Biochemist: The target is a DUF3237 domain-containing protein from Rhizobiaceae.

Target sequence: MADAINSEFAFEIRAKVSKPLDFGAGRNGSRMVFRIIDGSVSGPKFEGRILPGGADYALVRADGVTVIEAHYVIQNIDGTCVYVKNKGLFIANKDAIDRMDRGDPVADEEVYFRAAPVFDAPDGPHSWLADRLFISTCRFSLDEVTIRVYTVL

Starting minibinder sequence: NQEEKEARLAELAELAKSYRSKAYKAERELSELDDDDDEERERLEGEIAYYFDEKDRAITAFFKVREQ

Modelled complex:
């Protein structure tokens, strides 16, 4: 069946993020920017770190859907830098968001937090990142976002 | 010297892999717990955090050595 979608776990990104810069309501929704402080990358396909300087330039739409758009750099232990552009959606009701903000438990089915990262890697052992599509599952707890990246086969 | 640097880098990479493996093992154990085993859940959550912290420290040290 050629119509089935299969995936394979590639690596997990764990990012420490700042408190958001909340711009307030605007014509396109509410801009919220989370600076990416540092973090790690772990997995069978990549081991390394997040370099500082990136951010998620999130937008909360008027209907309550948060559009994720993060730009940052990960660096492999072999020294190679890879640019990450991660676009996604975060959807949860206000009560679940309030509990997340307080550090209270939130069930997985209460939150839709998914993204499709794109990678720009130089020629070399990591160039395969430019030859595949990826999807990710994401979780947030306190000041850490956990992103599990899967290769679409 | 360069030989000592390469040996240290290999040691730190292996340490990071070891802690990563322990963290993933603890995560599997956590996923298998009954919903009402709160003490064991808390213990495993603490182990997972500890192992990922130690993995991160090993990777940080790795990059410090690499930059020398």
């Amino acid at each position: 069946m050629a119509d089935a979608i299969n995936s394979e776990f590639a690596f997990e990104i764990r990012a420490k993020v700042s408190k958001p810069l909340d711009f307030g309501a605007g014509r396109n929704g509410s801009r919220m920017v989370f600076r990416i402080i540092d973090g790690s990358v772990s997995g069978p396909k990549f081991e390394g770190r997040i370099l500082p300087g990136g951010a998620d330039y999130a937008l909360v739409r008027a209907d309550g859907v948060t559009v994720i758009e993060a730009h940052y750099v990960i660096q492999n232990i072999d020294g190679t830098c890879v640019y990450v552009k991660n676009k996604g959606l975060f959807i949860a009701n206000k009560d679940a968001i309030d509990r997340m903000d307080r550090g209270d438990p939130v069930a997985d089915e209460e939150v839709y937090f998914r993204a499709a990262p794109v990678f720009d890697a130089p020629d070399g052992p990591h160039s395969w990142l430019a030859d595949r599509l990826f999807i990710s599952t994401c979780r947030f707890s306190l000041d850490e976002v956990t992103i599990r990246v899967y290769t679409v086969l | 010297n360069q030989e000592e640097k390469e040996a240290r880098l290999a040691e730190l990479a292996e340490l990071a892999k070891s802690y990563r493996s322990k963290a993933y093992k603890a995560e599997r154990e956590l996923s298998e717990l009954d919903d009402d085993d709160d003490e064991e859940r808390e213990r495993l959550e603490g182990e997972i955090a500890y192992y990922f912290d130690e993995k991160d420290r090993a990777i940080t040290a790795f990059f410090k050595v690499r930059e020398q």

Structural biologist: All the structures and outcomes here are model predictions, untested by experiment.

Biochemist: The first edit is F63→L, in the binder's second helix. The starting design has no reliable docking position, so F63 has no known partners. Does this edit damage the interface?

Structural biologist: Yes, predicted binding suffers. The leucine variant also lacks a reliable position, so contacts cannot explain the drop. The starting design remains the template, the best design so far, on which each variant is built.

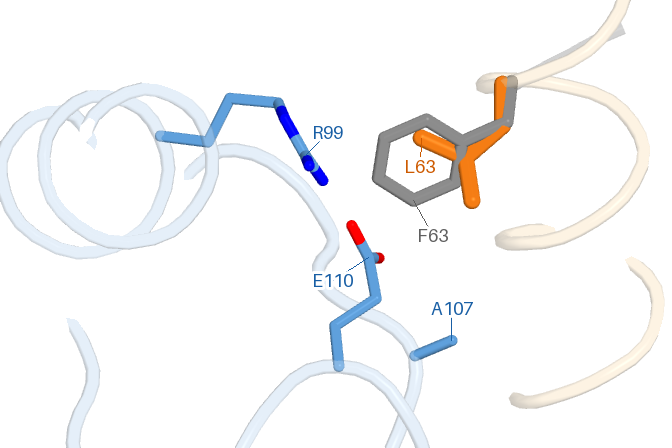
F63→L, with the old binder laid onto the new pose near target R99, A107 and E110; old side chains are gray, new ones orange and target residues blue. The close-ups each come from a single predicted structure, whose polar contacts are dashed; the discussion ignores those that don't recur across predictions.

Biochemist: R20→Y changes the binder's first helix, where the arginine likewise has no assignable contacts. Better, worse or a tie?

Structural biologist: Better, by prediction. The binder now docks convincingly, with Y20 lying against target S42 and G43, where a strand meets a loop. A flat ring may suit these small residues better than a flexible, charged chain. This variant becomes the template.

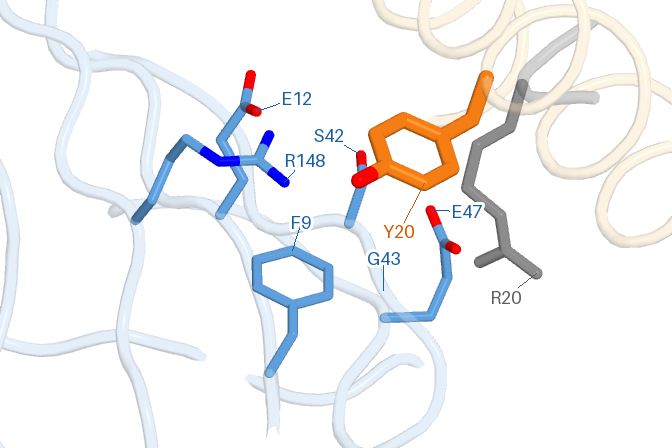
R20→Y, with target F9, E12, S42, G43, E47 and R148.

Biochemist: In this template, binder F63 rests against target G48, R49, Q75, N76 and I77. Is F63→Y favourable for binding?

Structural biologist: No, it is predicted to be strongly unfavourable, and the docking becomes uncertain. Tyrosine adds only a hydroxyl, so the site may have little tolerance for extra length or polarity at the ring's tip.

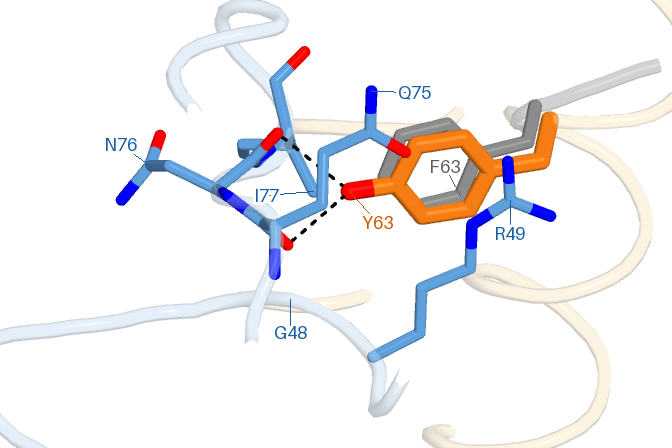
F63→Y, with target G48, R49, Q75, N76 and I77.

Biochemist: F63→G removes the side chain from that same patch. Might this variant be expected to bind more poorly?

Structural biologist: Yes, far poorer binding is expected, and no dependable pose emerges. Glycine leaves nothing to cover the patch, and its flexibility may also destabilize the helix.

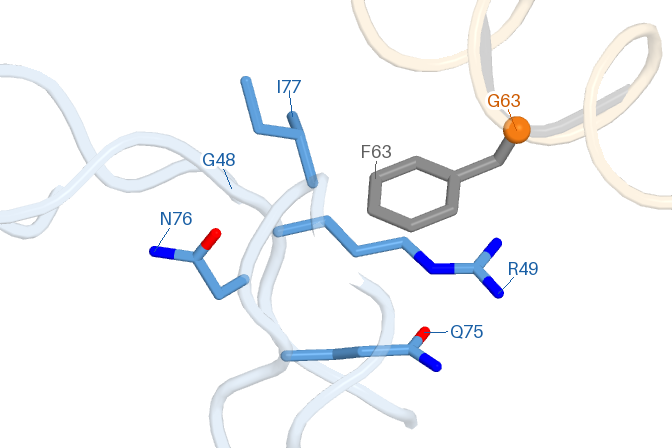
F63→G, laid onto the template's pose, with target G48, R49, Q75, N76 and I77.

Biochemist: K55→L and E67→G come together in the second helix. Binder K55 hydrogen-bonds to target S42 and the V41 backbone and forms a salt bridge with E47, while binder E67 pairs with target R49. Tell me what these edits do to affinity.

Structural biologist: They lower predicted affinity sharply, leaving the binder's placement unresolved. Neither new side chain can form a hydrogen bond or salt bridge, which is a plausible cause, but the damage cannot be assigned to either edit alone.

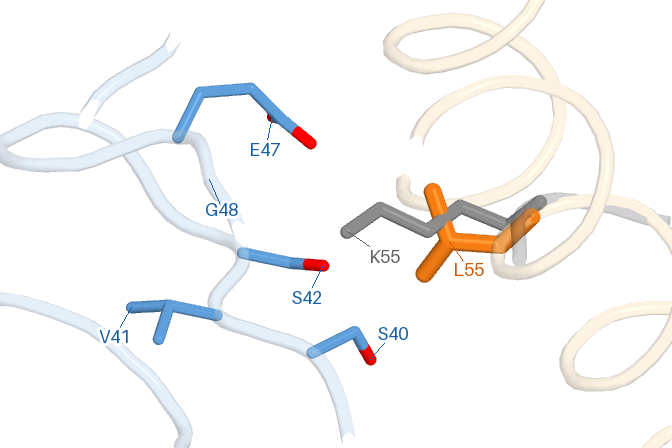
K55→L in the double variant, laid onto the template's pose, with target S40, V41, S42, E47 and G48.

Biochemist: Y20→A trims the binder ring that covers target S42 and G43 to a methyl group. Does that weaken or strengthen the association?

Structural biologist: It weakens the modelled association, and the pose is no longer trustworthy. Alanine probably offers too little surface to replace the ring, and it has no polar group to make a different contact.

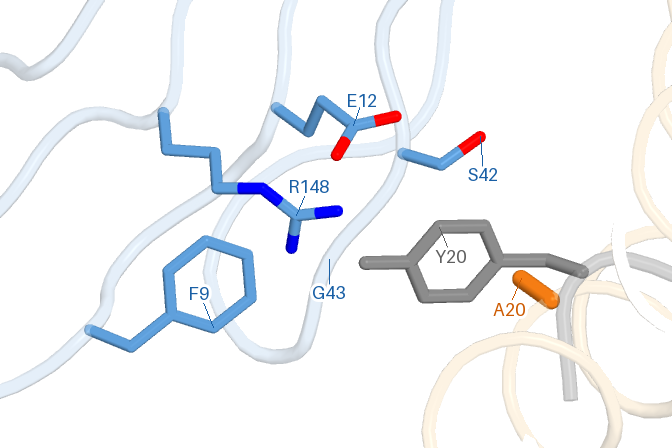
Y20→A, with target F9, E12, S42, G43 and R148.

Biochemist: Next is F63→R with R66→H. Binder F63 occupies the patch from target G48 and R49 across to I77. Binder R66 leans on target D78 and hydrogen-bonds to the loop backbone at I77 and D78. Does the pair harm the interface?

Structural biologist: Yes, predicted binding suffers badly, with no convincing docking. Arginine at 63 would bring positive charge beside target R49, and histidine at 66 may be too short to reach the loop. Either or both could be responsible.

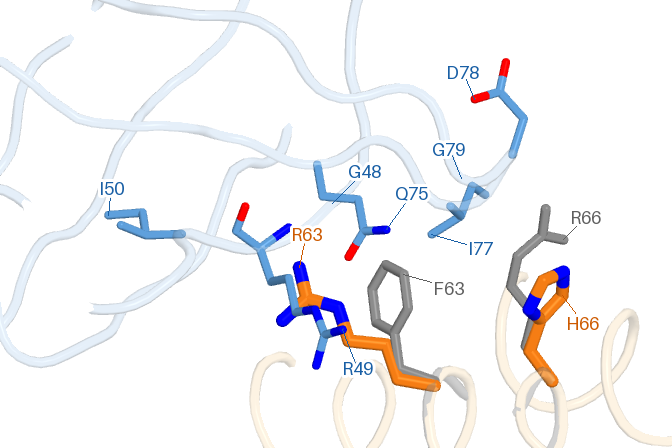
F63→R and R66→H, laid onto the template's pose, with target G48, R49, I50, Q75, I77, D78 and G79.

Biochemist: F63→D puts a negative charge where the ring touches target R49 and its neighbours. How would you tag that variant?

Structural biologist: Far worse in the prediction, again without a settled pose. Aspartate could in principle pair with R49, but it is short and costly to withdraw from water. The patch seems to need broad nonpolar cover more than a complementary charge.

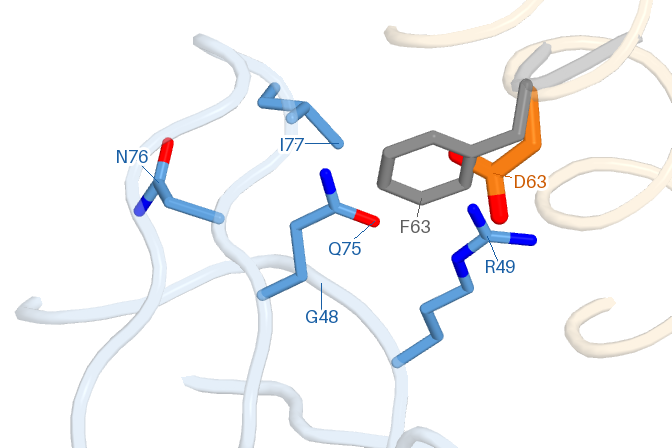
F63→D, laid onto the template's pose, with target G48, R49, Q75, N76 and I77.

Biochemist: Y20→H swaps the binder's ring over target S42 and G43 for a smaller one. Is that a favourable change?

Structural biologist: No, the computed effect is very unfavourable, and the docking loses its definition. Simply having a ring here appears insufficient. The contacts do not explain why histidine costs more than alanine.

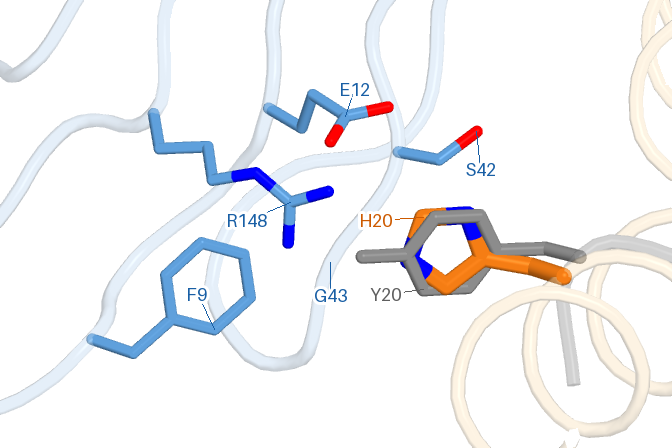
Y20→H, with target F9, E12, S42, G43 and R148.

Biochemist: Binder A13, in the first helix, only grazes target I77. Should we expect poorer binding from A13→W?

Structural biologist: Yes, poorer binding is expected, and the binder's position becomes doubtful. Tryptophan could add hydrophobic contact, but there may be too little room for it beside the I77 loop.

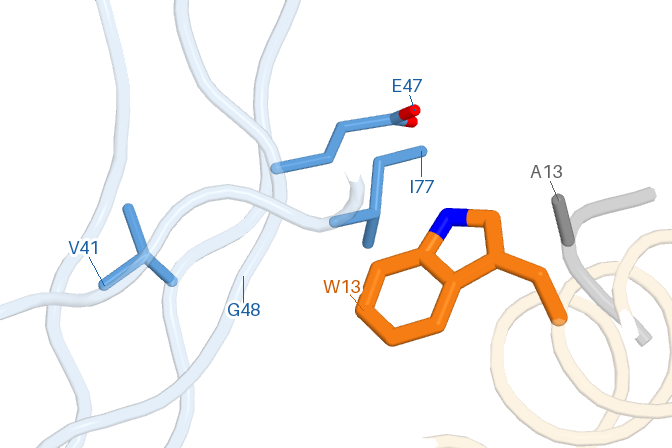
A13→W, with target V41, E47, G48 and I77.

Biochemist: K55→S shortens the binder side chain that reaches target V41, S42 and E47. What does it do to affinity?

Structural biologist: It lowers predicted affinity, and no reliable arrangement remains. Serine can hydrogen-bond, but it is uncharged and probably cannot span the distance to the lysine's partners.

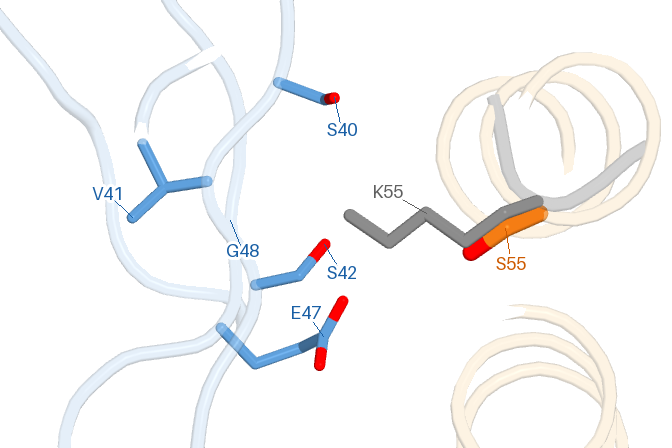
K55→S, laid onto the template's pose, with target S40, V41, S42, E47 and G48.

Biochemist: K55→H replaces that same lysine, with its hydrogen bonds to target V41 and S42 and its salt bridge to E47. Is the association weaker or stronger?

Structural biologist: Stronger, as modelled. H55 presses against target S42 and E47 and hydrogen-bonds to E47 and R14, while binder D56 gains a salt bridge with R14. Histidine may succeed by combining polar groups, sufficient reach and a flat packing face; a full positive charge seems unnecessary. The template now carries Y20 and H55.

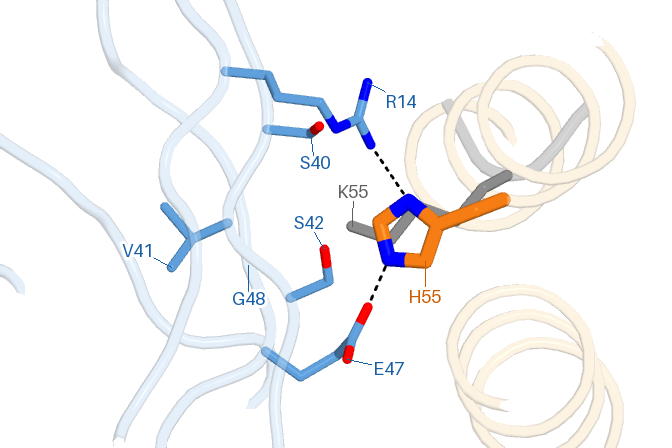
K55→H, with target R14, S40, V41, S42, E47 and G48.

Biochemist: One helical turn along, binder I59 sits against target E47. Would I59→E damage the interface?

Structural biologist: Yes, predicted binding suffers greatly, and the pose becomes unreliable. The edit removes a nonpolar contact and puts an acid beside an acid, so lost packing and repulsion probably both contribute.

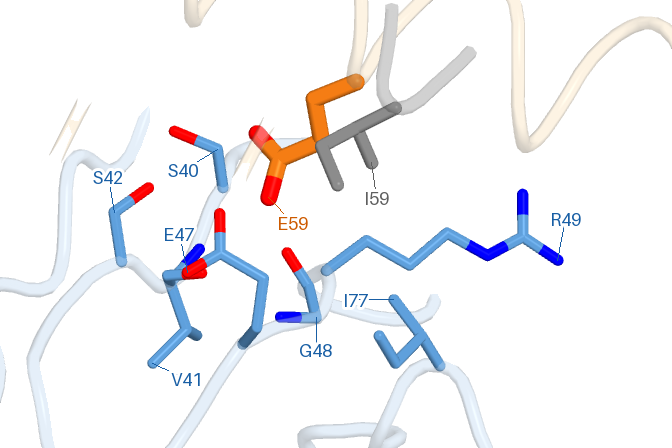
I59→E, with target S40, V41, S42, E47, G48, R49 and I77.

Biochemist: Y20→S puts a small polar side chain in place of the binder ring on target S42 and G43. Better, worse or tied?

Structural biologist: Better, according to the model. S20 hydrogen-bonds to target E47. Binder Y24 gains hydrogen bonds to target S42, including its backbone, and binder K17 now touches E47, while I59 loses that contact.

Serine supplies a hydroxyl that alanine lacks, and its small size may let Y24 settle against the strand. The alanine and histidine edits were made with K55 still present, however, so the comparison is imperfect. S20 joins H55 in the template.

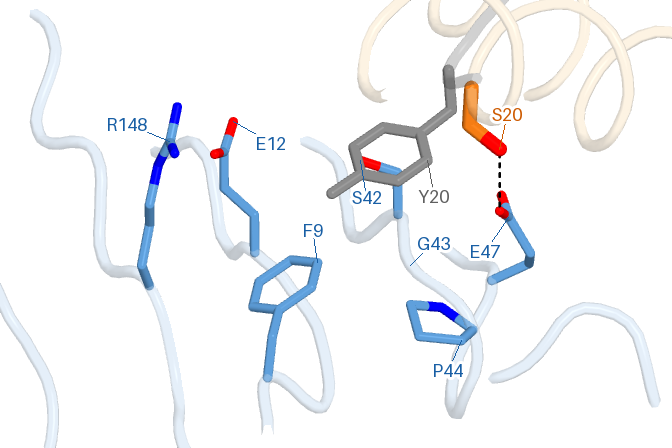
Y20→S, with target F9, E12, S42, G43, P44, E47 and R148.

Biochemist: Now take A16→V with D56→E. Binder A16 just brushes target E47, and binder D56 has a salt bridge to target R14 and a hydrogen bond to S40. Is the combination favourable?

Structural biologist: Yes, it is predicted to be favourable. V16 nestles against E47, and binder S20 adds a hydrogen bond to the target's G43 backbone. E56 keeps no stable contact, binder H55 loses its bond to R14, and binder K17 leaves E47. A snugger fit at the loop may outweigh those losses, though neither edit can be credited separately. Both enter the template.

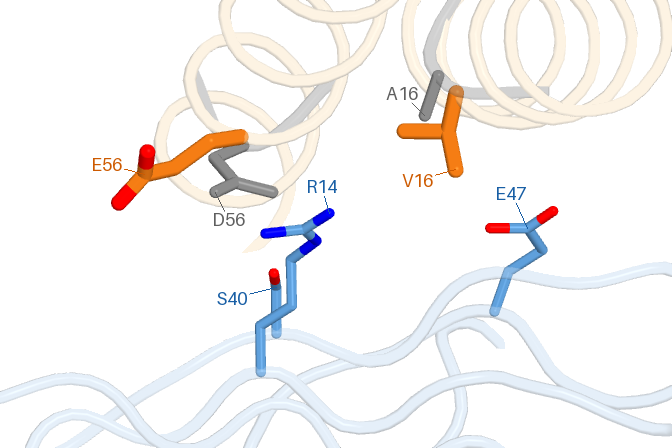
A16→V and D56→E, with target R14, S40 and E47.

Biochemist: On this updated template, binder F63 contacts target G48, R49, Q75 and I77. Might F63→Y be expected to bind more poorly here?

Structural biologist: Yes, much poorer binding is expected. This time there is a pose to inspect: Y63 still touches R49, Q75 and I77 and hydrogen-bonds to the backbone of Q75, N76 and I77, but it loses G48. Accommodating the hydroxyl may shift the ring from its seat, and new hydrogen bonds need not repay the cost of burying a polar group. The template keeps F63.

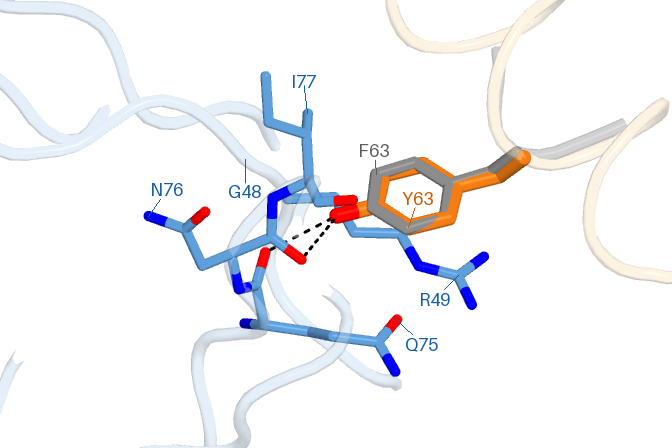
F63→Y, with target G48, R49, Q75, N76 and I77.

Biochemist: Consider Y24→K with F63→R. Binder Y24 covers target F9, S42 and G43 and hydrogen-bonds to S42, while F63 sits on G48, R49, Q75 and I77. What happens to affinity?

Structural biologist: Predicted affinity falls steeply. The binder adopts a different pose, with K24 hydrogen-bonded to target T80 and R63 against G43. Replacing both rings with flexible, charged chains probably removes the packing that sets the original orientation, although their separate effects are unknown. The template is unchanged.

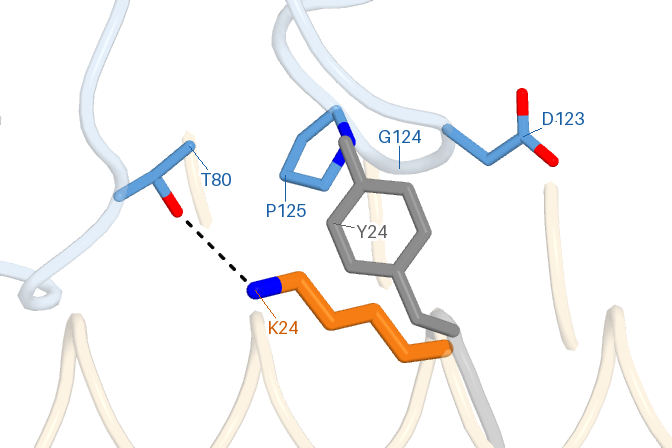
Y24→K in the double variant, with the old binder laid onto the new pose near target T80, D123, G124 and P125.

Biochemist: Which design comes out best overall?

Structural biologist: The one carrying A16→V, R20→S, K55→H and D56→E. It is predicted to bind far better than the start, with a confidently modelled interface.

Its sequence is: NQEEKEARLAELAELVKSYSSKAYKAERELSELDDDDDEERERLEGEIAYYFDEHERAITAFFKVREQ

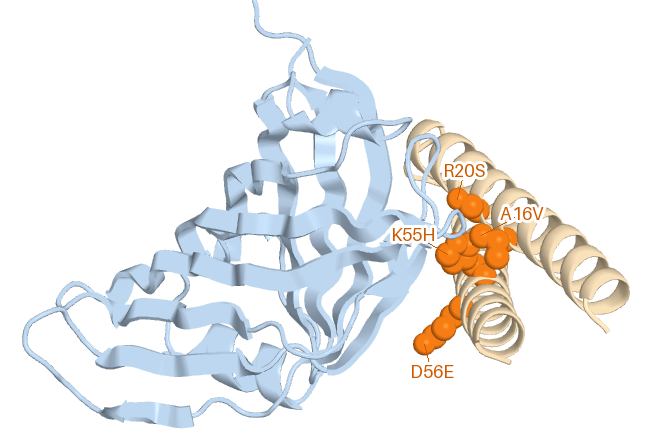
The whole final complex, with the target pale blue, the binder pale orange and side chains that differ from the start as orange spheres.

Biochemist: What does this target want from a binder?

Structural biologist: The predictions favour two helices lying across its strands and adjoining loops. At binder position 63 they favour phenylalanine, covering target G48, R49, Q75 and I77; every replacement tried fares worse. Nonpolar I59 on target G48 and F62 on I77 flank it.

Around target S42, G43 and E47, they favour close packing with well-placed hydrogen bonds: a small hydroxyl-bearing residue at binder position 20, histidine at 55 and tyrosine at 24. Valine fits at 16, though it arrives only together with E56.

At the edges, binder E67 pairs with target R49, and binder R66 bonds to the I77 backbone. Binder F52 rests on target R14, and binder E27 pairs with target R148 despite lying near the like-charged E12. None of these binder residues is edited alone, so their individual worth is uncertain.

The predictions argue against charge, an added hydroxyl or a smaller side chain at binder position 63, an acid at 59, tryptophan's bulk at 13, serine at 55, and alanine or histidine at 20. They favour hydrogen bonds that accompany a close fit over ones gained at its expense.